Side-chain substitutions in a minibinder against a Campylobacter tautomerase family protein

The target was a tautomerase family protein from Campylobacter, possibly represented here by a single domain.

Target sequence: MPIINVKLAAPMPNKEKCEEIISDLTNYFETKLGKKRERIVVMLEEIPQSHIGFGGRSVETINNADFVNNFKLDDDR

The starting design was a minibinder of 92 residues: SPPDEEITFTLVNIAPNKVESKDGPTFKANYLEISITMDPDDELDEEEIALIMELFQELQEVAIEAAEKGFSAEEVLERILEVFKKKAEKSN

A model of the two together, with the target as the first chain:
Amino acid sequence: MPIINVKLAAPMPNKEKCEEIISDLTNYFETKLGKKRERIVVMLEEIPQSHIGFGGRSVETINNADFVNNFKLDDDR
Amino acid sequence: SPPDEEITFTLVNIAPNKVESKDGPTFKANYLEISITMDPDDELDEEEIALIMELFQELQEVAIEAAEKGFSAEEVLERILEVFKKKAEKSN
């Protein structure tokens, strides 16, 4: 049973786009690898921006820092 | 080796380091992970494994470009879907 898991930081695409993603990923495993369509699982998992972080800060915190123009990331150091 | 092992392929795309704006550079954090797990009952042969590895090489190229150019998660997903669609065609 092929299992495809797609995890992304919020926001999730709309329902119509999610149906397209599920269908297109399923099609690859069915048509190219010959797997039975009813045995192919696609999961789309949204991670709240407060539940994932880089360097000790959540994605939510990092993205909000963009509203403070004098607060830059230390990527030049 | 062959089909009696679970096989997992994982792609992780991490936020671009820098995004240009009119007020100077900013940094936006994104996260996208794609995992493909095939259990022993899937009975993959060597050719099928090679196809999946080739797929992930192309997906890695999308992830690298996305990080360099600062694509949104939606733009990354669209390019990933294009790779899957292309690979599903019999002419490849």
């Amino acid at each position: 049973m092929p299992i495809i898991n797609v995890k992304l930081a919020a926001p999730m695409p709309n329902k119509e786009k999610c149906e397209e993603i599920i269908s297109d990923l399923t099609n690859y495993f069915e048509t190219k690898l010959g797997k039975k369509r009813e045995r192919i699982v696609v999961m789309l998992e949204e991670i709240p921006q407060s539940h994932i972080g880089f360097g000790g800060r959540s994605v939510e915190t990092i993205n909000n820092a963009d509203f403070v123009n004098n607060f830059k990331l230390d990527d030049d150091r | 080796s062959p089909p009696d092992e679970e096989i997992t392929f994982t792609l992780v795309n991490i936020a671009p380091n820098k995004v240009e704006s009119k007020d100077g550079p900013t940094f936006k954090a994104n996260y996208l992970e794609i995992s493909i797990t095939m259990d022993p009952d899937d009975e993959l042969d060597e050719e099928e494994i090679a196809l999946i590895m080739e797929l992930f090489q192309e997906l890695q190229e999308v992830a690298i470009e996305a990080a360099e150019k600062g694509f949104s998660a939606e733009e990354v997903l669209e390019r990933i879907l294009e790779v899957f669609k292309k690979k599903a065609e019999k002419s490849n």

The site comprised the target's N-terminal M1 and P2, the strand from I3 to A9, a helical face extending to L33, and a patch including I52, F54, V59, I62 and N63. The binder paired its fourth strand with the target strand and laid two helices against the helical face. All structures and binding effects were model predictions, and experiments might show otherwise. Each variant was made from, and compared with, the current lead, initially the starting design. Substitutions always refer to the binder.

The binder with A29L/Y31F/I34A was predicted to be a far weaker hit. Originally, binder A29 lay against target V59 and I62, while binder Y31 and I34 occupied the pairing strand, touching target I47, I52 and F54, and target V6, respectively. The variant could not be placed reliably, so the cost of removing a hydroxyl, shrinking a strand residue or enlarging a loop residue could not be separated.

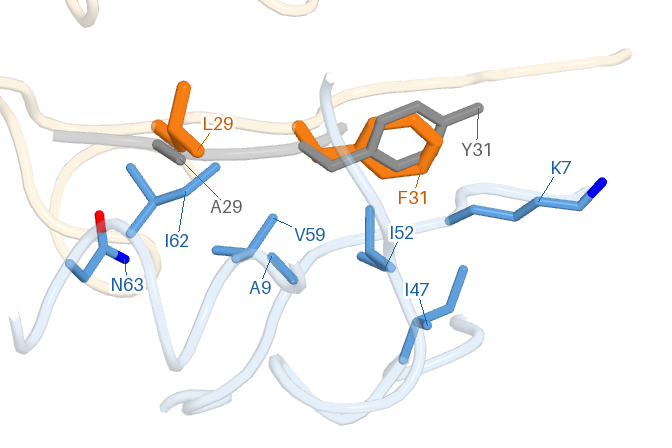
Y31F and A29L near target A9, I47, I52, V59 and I62, with old side chains gray, new ones orange and target residues blue. Dashes in these pictures mark polar contacts in a single prediction; some don't hold up in repeat predictions, and the text doesn't count them.

When K28A/E33D/I52V was modeled, the complex was essentially unaffected. The shorter D33 in the binder's strand kept its backbone hydrogen bond to target K7 but no longer rested against that residue. Binder V52, in the first helix, still reached target L33, and binder position 28 remained marginal. Preserved strand pairing may explain the tolerance.

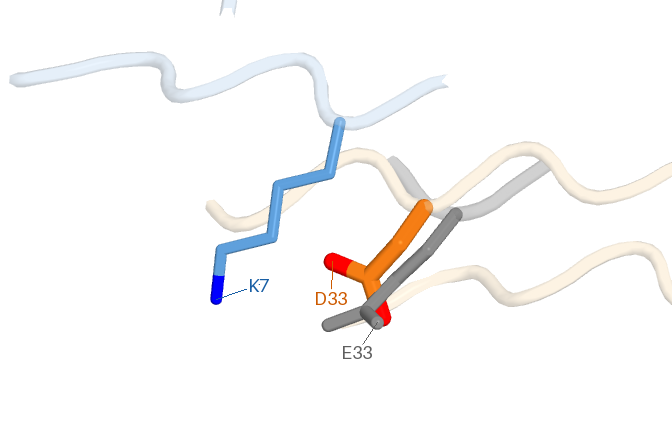
E33D beside target K7.

N17R/F27K/L32F had no expected effect on affinity. Binder positions 17 and 27, in the second and third strands, had little or no target contact before or after. In the pairing strand, F32 pressed against target V6 and L8, which leucine had only grazed, but this added hydrophobic contact brought no evident benefit.

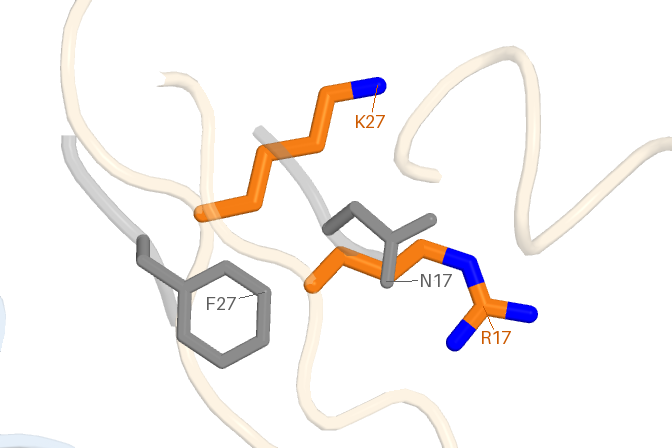
F27K and N17R, with the old binder superposed on the new pose and no target residue near enough to be drawn.

I14P/I64R/K87H gave a stronger predicted hit and became the current lead. The loop proline lost the contact isoleucine had made with target F54, binder position 64 stayed away from the target, and H87 in the second helix lay against target Y28 as lysine had. Elsewhere, binder P16 met target F54, binder A73 met target L8, and binder E33 formed a salt bridge with target K7. The gain may have been indirect, although that bridge had also appeared in the preceding variant without benefit.

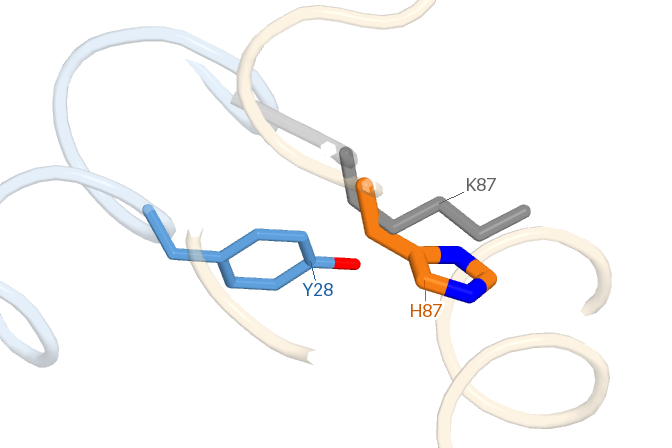
K87H beside target Y28.

Modeling A29L/M38F/I52M left the stability of the complex about the same. Binder L29 exchanged target I62 and N63 for F54. At the end of the pairing strand, F38 reached beyond target P2 to F29 and L33, while binder M52 added target Y28. These gains may have been offset by losses along the strand, including the backbone hydrogen bond between binder Y31 and target A9.

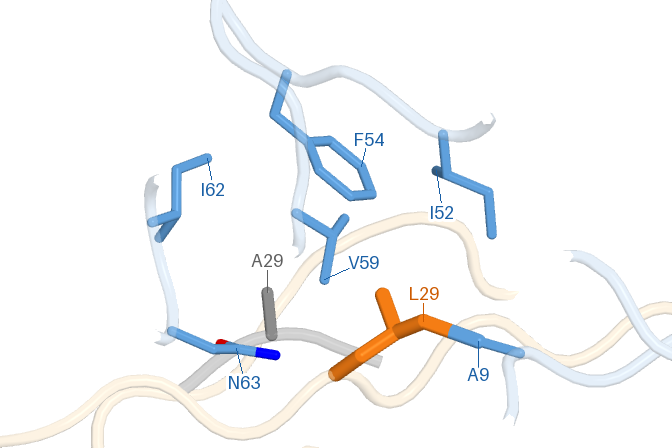
A29L near target F54, V59, I62 and N63.

No change in affinity was expected from A29L/L32I/S35T. This time binder L29 added target F54 while keeping alanine's contacts. In the strand, binder I32 still touched target L8 and binder T35 still paired with target N5, consistent with the ease with which β-branched residues fit strands. With A29L tolerated twice, the first variant's decline more likely involved Y31F or I34A.

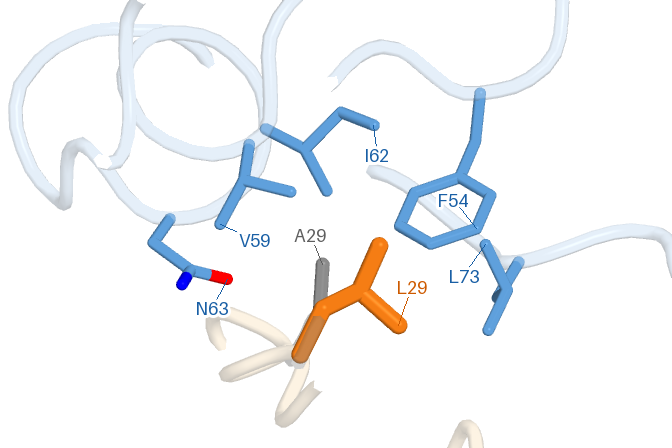
A29L among target F54, V59, I62 and N63.

The binder carrying Y31L/E33Q/D41E was a weaker predicted hit. Binder L31 touched target L8 but lost tyrosine's contacts with target I47 and I52 and its backbone bond to A9. Binder N30 paired with target A9 instead, suggesting that the strand had slipped. Neutral Q33 gave up the salt bridge to target K7, and the loop residue E41 only brushed target R39. Because earlier variants had lost that bridge harmlessly, the tyrosine was the likelier cause.

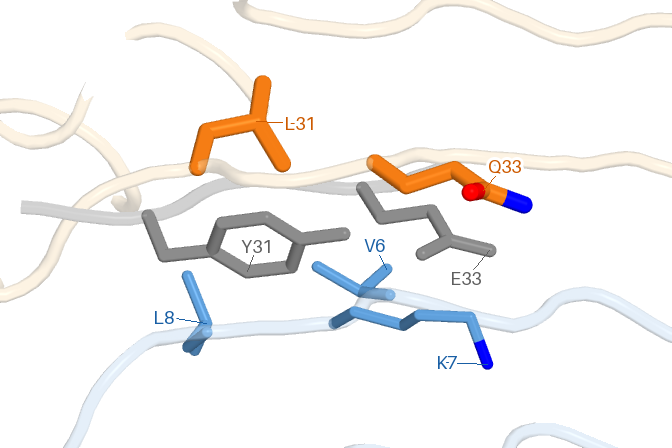
Y31L and E33Q near target V6, K7 and L8, with the old binder superposed on the new pose.

With A15I/A29R/A73L, the modeled complex was neither stabilized nor destabilized. Binder R29 gained target F54, lost I62, and kept V59 and the backbone bond to N63. The loop residue I15 lost alanine's contact with target F54, and L73 in the second helix only skimmed target L8 and A9, whereas alanine had sat against L8 and M12. Gains and losses apparently balanced.

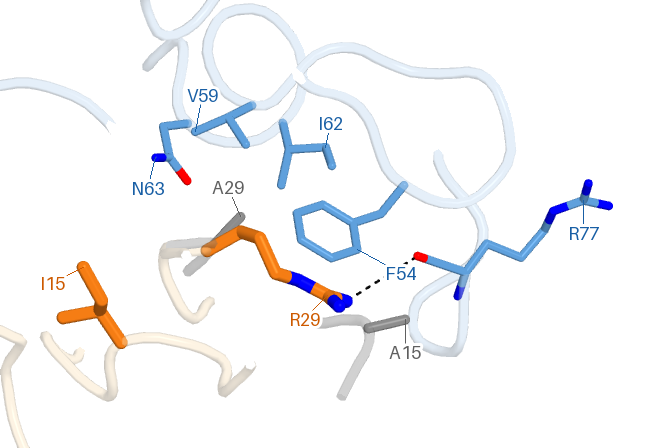
A29R and A15I near target F54, V59, I62 and N63.

The predicted effect of L51I/I52M/S91N on affinity was detrimental. In the first helix, binder I51 retained target K32 and L33, and binder M52 extended from target L33 to Y28 and F29. Binder position 91 remained peripheral. These contacts did not explain the decline, although binder L32 and A73 both lost target L8. Isoleucine also suits helices less well than leucine, which may have contributed.

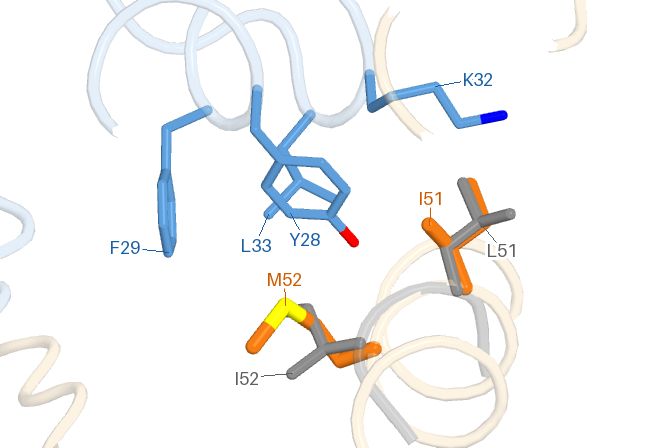
L51I and I52M facing target Y28, F29, K32 and L33.

A29L/I34Y/F84L yielded a far weaker hit in the predictions. Binder L29 behaved much as before, and binder Y34 still touched target V6. In the second helix, L84 kept phenylalanine's partners, target L25 and Y28, and added D24. However, binder L51, L77 and K85 lost packing against target K32, M12 and D24, respectively. A smaller residue at 84 may have reseated the helices, or tyrosine may have crowded the strand.

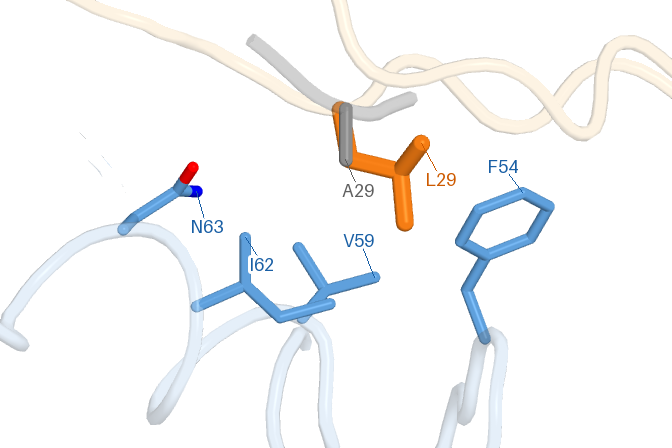
A29L beside target F54, V59, I62 and N63.

When K28S/M38L/D41I was modeled, the complex was destabilized. Binder K28, in the third strand, had made a backbone hydrogen bond to target N63, which serine scarcely reached. Binder L38 preserved the contact with target P2, and I41 placed a hydrophobic group at the fringe of target M1 and R39. Losing the bond or the loop aspartate could have mattered, although K28A had been tolerated in the starting design.

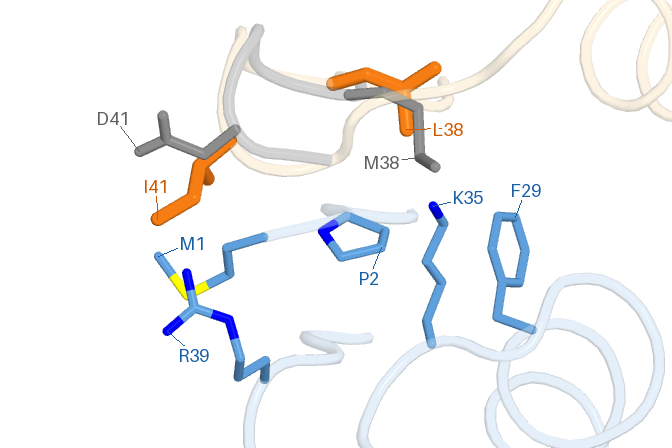
M38L and D41I near target M1, P2, K35 and R39.

Y31R/F84L/S91E was expected to be strongly detrimental to affinity. Binder R31 kept the backbone bond to target A9 and contact with I52 but lost I47, placing a charge against a hydrophobic patch. Binder E91 made no lasting contact. Binder L84 again added target D24, and the same three helix residues lost their packing. This recurrence implicated F84L, although it was never tested alone.

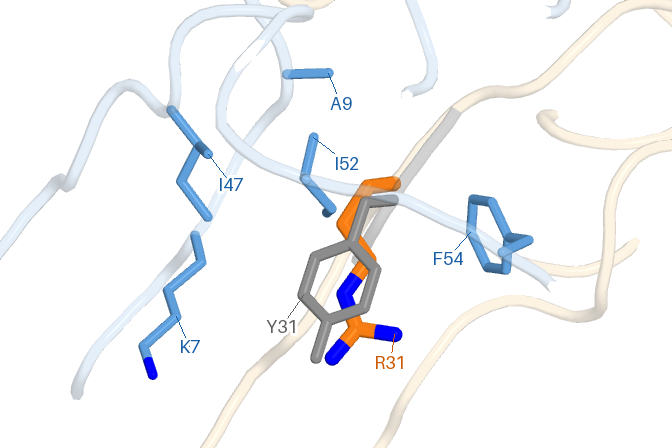
Y31R near target A9, I47, I52 and F54.

The binder with A15D/D42R/I52V was computed to be a weaker hit. Binder D42, in the loop after the pairing strand, had nestled against target M1 and P2 and hydrogen-bonded to M1 and K35. Arginine lost these contacts and brought a positive charge near target K35. Binder D15 lost target F54, while binder V52 kept target L33. Since I52V and the loss of position 15's contact had been tolerated before, charge reversal was the most plausible cause.

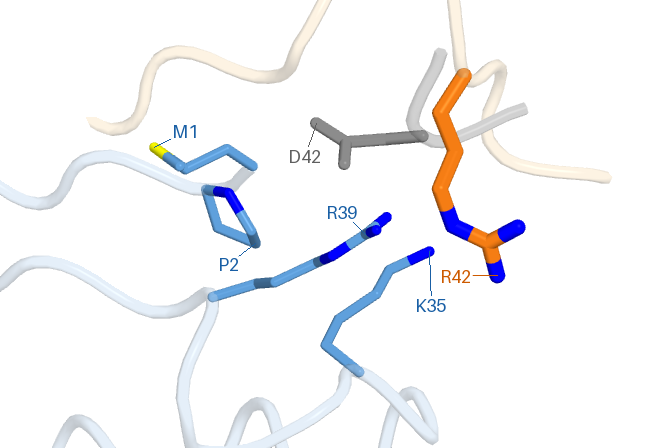
D42R near target M1, P2, K35 and R39.

Modeling L32E/E48D/A73L destabilized the complex. Binder E32 still lay against target L8, now setting a carboxylate beside a hydrophobic side chain. Binder D48, in the first helix, kept target L33 and the salt bridge to K35. Binder L73 again made only glancing contact, and binder E74 and L77 lost target P13 and M12. As A73L had been tolerated earlier, the cost of partly burying glutamate was a reasonable explanation.

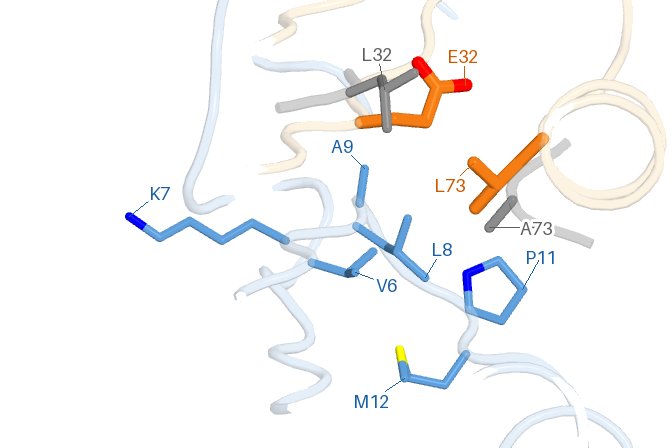
A73L and L32E near target V6, L8, A9 and M12.

For S35T/L51R/A73M, little effect on affinity was expected. Binder T35 preserved the pairing with target N5. Binder R51 lost target L33 and stayed against K32 despite their like charges, while binder M73 lost target L8 and M12. New contacts from binder V12 and P14 to target F54 may have compensated, but the contacts did not fully explain this tolerance.

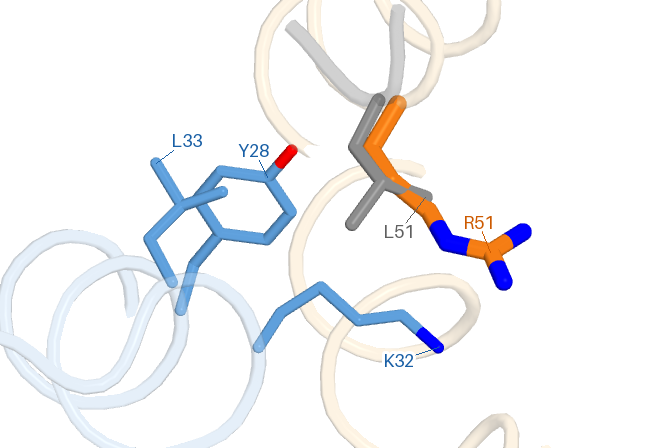
L51R near target Y28, K32 and L33.

The binder bearing A29R/I36V/K85R was a stronger predicted hit and became the current lead. Binder R29 added target F54 while retaining V59, I62 and N63, and the neighboring binder K28 hydrogen-bonded to the backbone of target N63. In the strand, V36 kept isoleucine's partners, target I4 and F29. In the second helix, R85 formed salt bridges with target E20 and D24, where lysine had bridged only D24. The broad guanidinium group plausibly suited this acidic pair, but no substitution was isolated, and A29R had previously appeared without a gain.

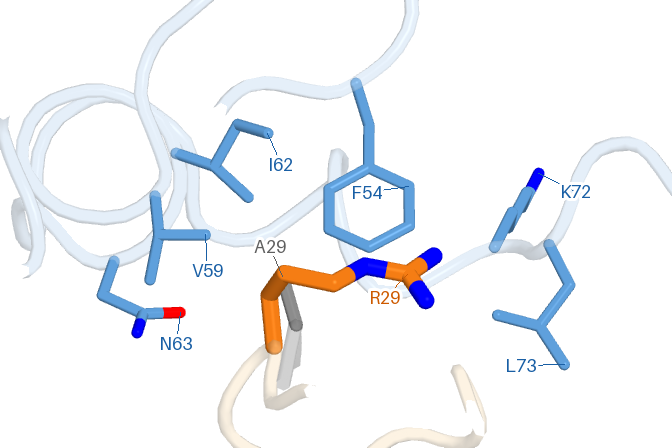
A29R among target F54, V59, I62 and N63.

When M38F/E48D/I52M was modeled, the complex was largely unaffected, and the current lead was retained. Binder F38 again spread from target P2 to F29 and L33, and binder M52 added target Y28 and F29. The shorter binder D48 lost its salt bridge to target K35 and hardly reached L33, perhaps canceling the added hydrophobic contact.

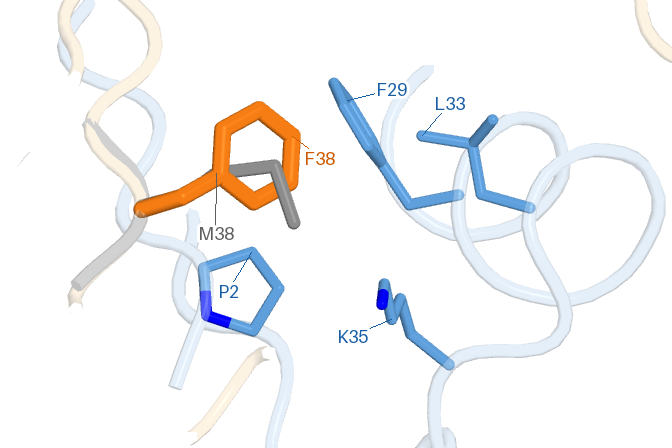
M38F near target P2, F29, L33 and K35.

The best design overall carried I14P/A29R/I36V/I64R/K85R/K87H. It was predicted to bind far better than the starting design, with a confidently modeled interface.

Final sequence: SPPDEEITFTLVNPAPNKVESKDGPTFKRNYLEISVTMDPDDELDEEEIALIMELFQELQEVAREAAEKGFSAEEVLERILEVFRKHAEKSN

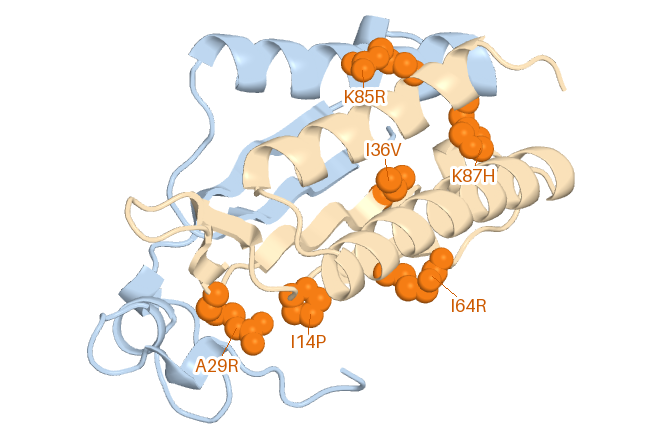
The whole final complex, with the target pale blue, the binder pale orange and side chains that differ from the start as orange spheres.

Because substitutions were always tested in groups, the preferences at individual positions remained inferences. The predictions favored a binder strand paired with target I3, N5, K7 and A9. Along it, they favored binder Y31 against the hydrophobic patch at target I52 and F54, a hydrophobic residue at binder 32 for target L8, isoleucine at binder 34 for target V6, and valine or isoleucine at binder 36 for target I4 and F29. On the helical face, they favored binder F84 against target L25 and Y28, and arginine at binder 85 opposite target E20 and D24. Binder D42 suited the target's N-terminus and K35, while binder K28 and R29 engaged the region around target N63. Binder positions 29 and 52 accepted several side chains, although extra hydrophobic contact there did not by itself bring a predicted gain. The changes to avoid were replacing binder Y31 or I34, shrinking F84, placing an acid against target L8, and putting a positive charge at binder 42 beside target K35.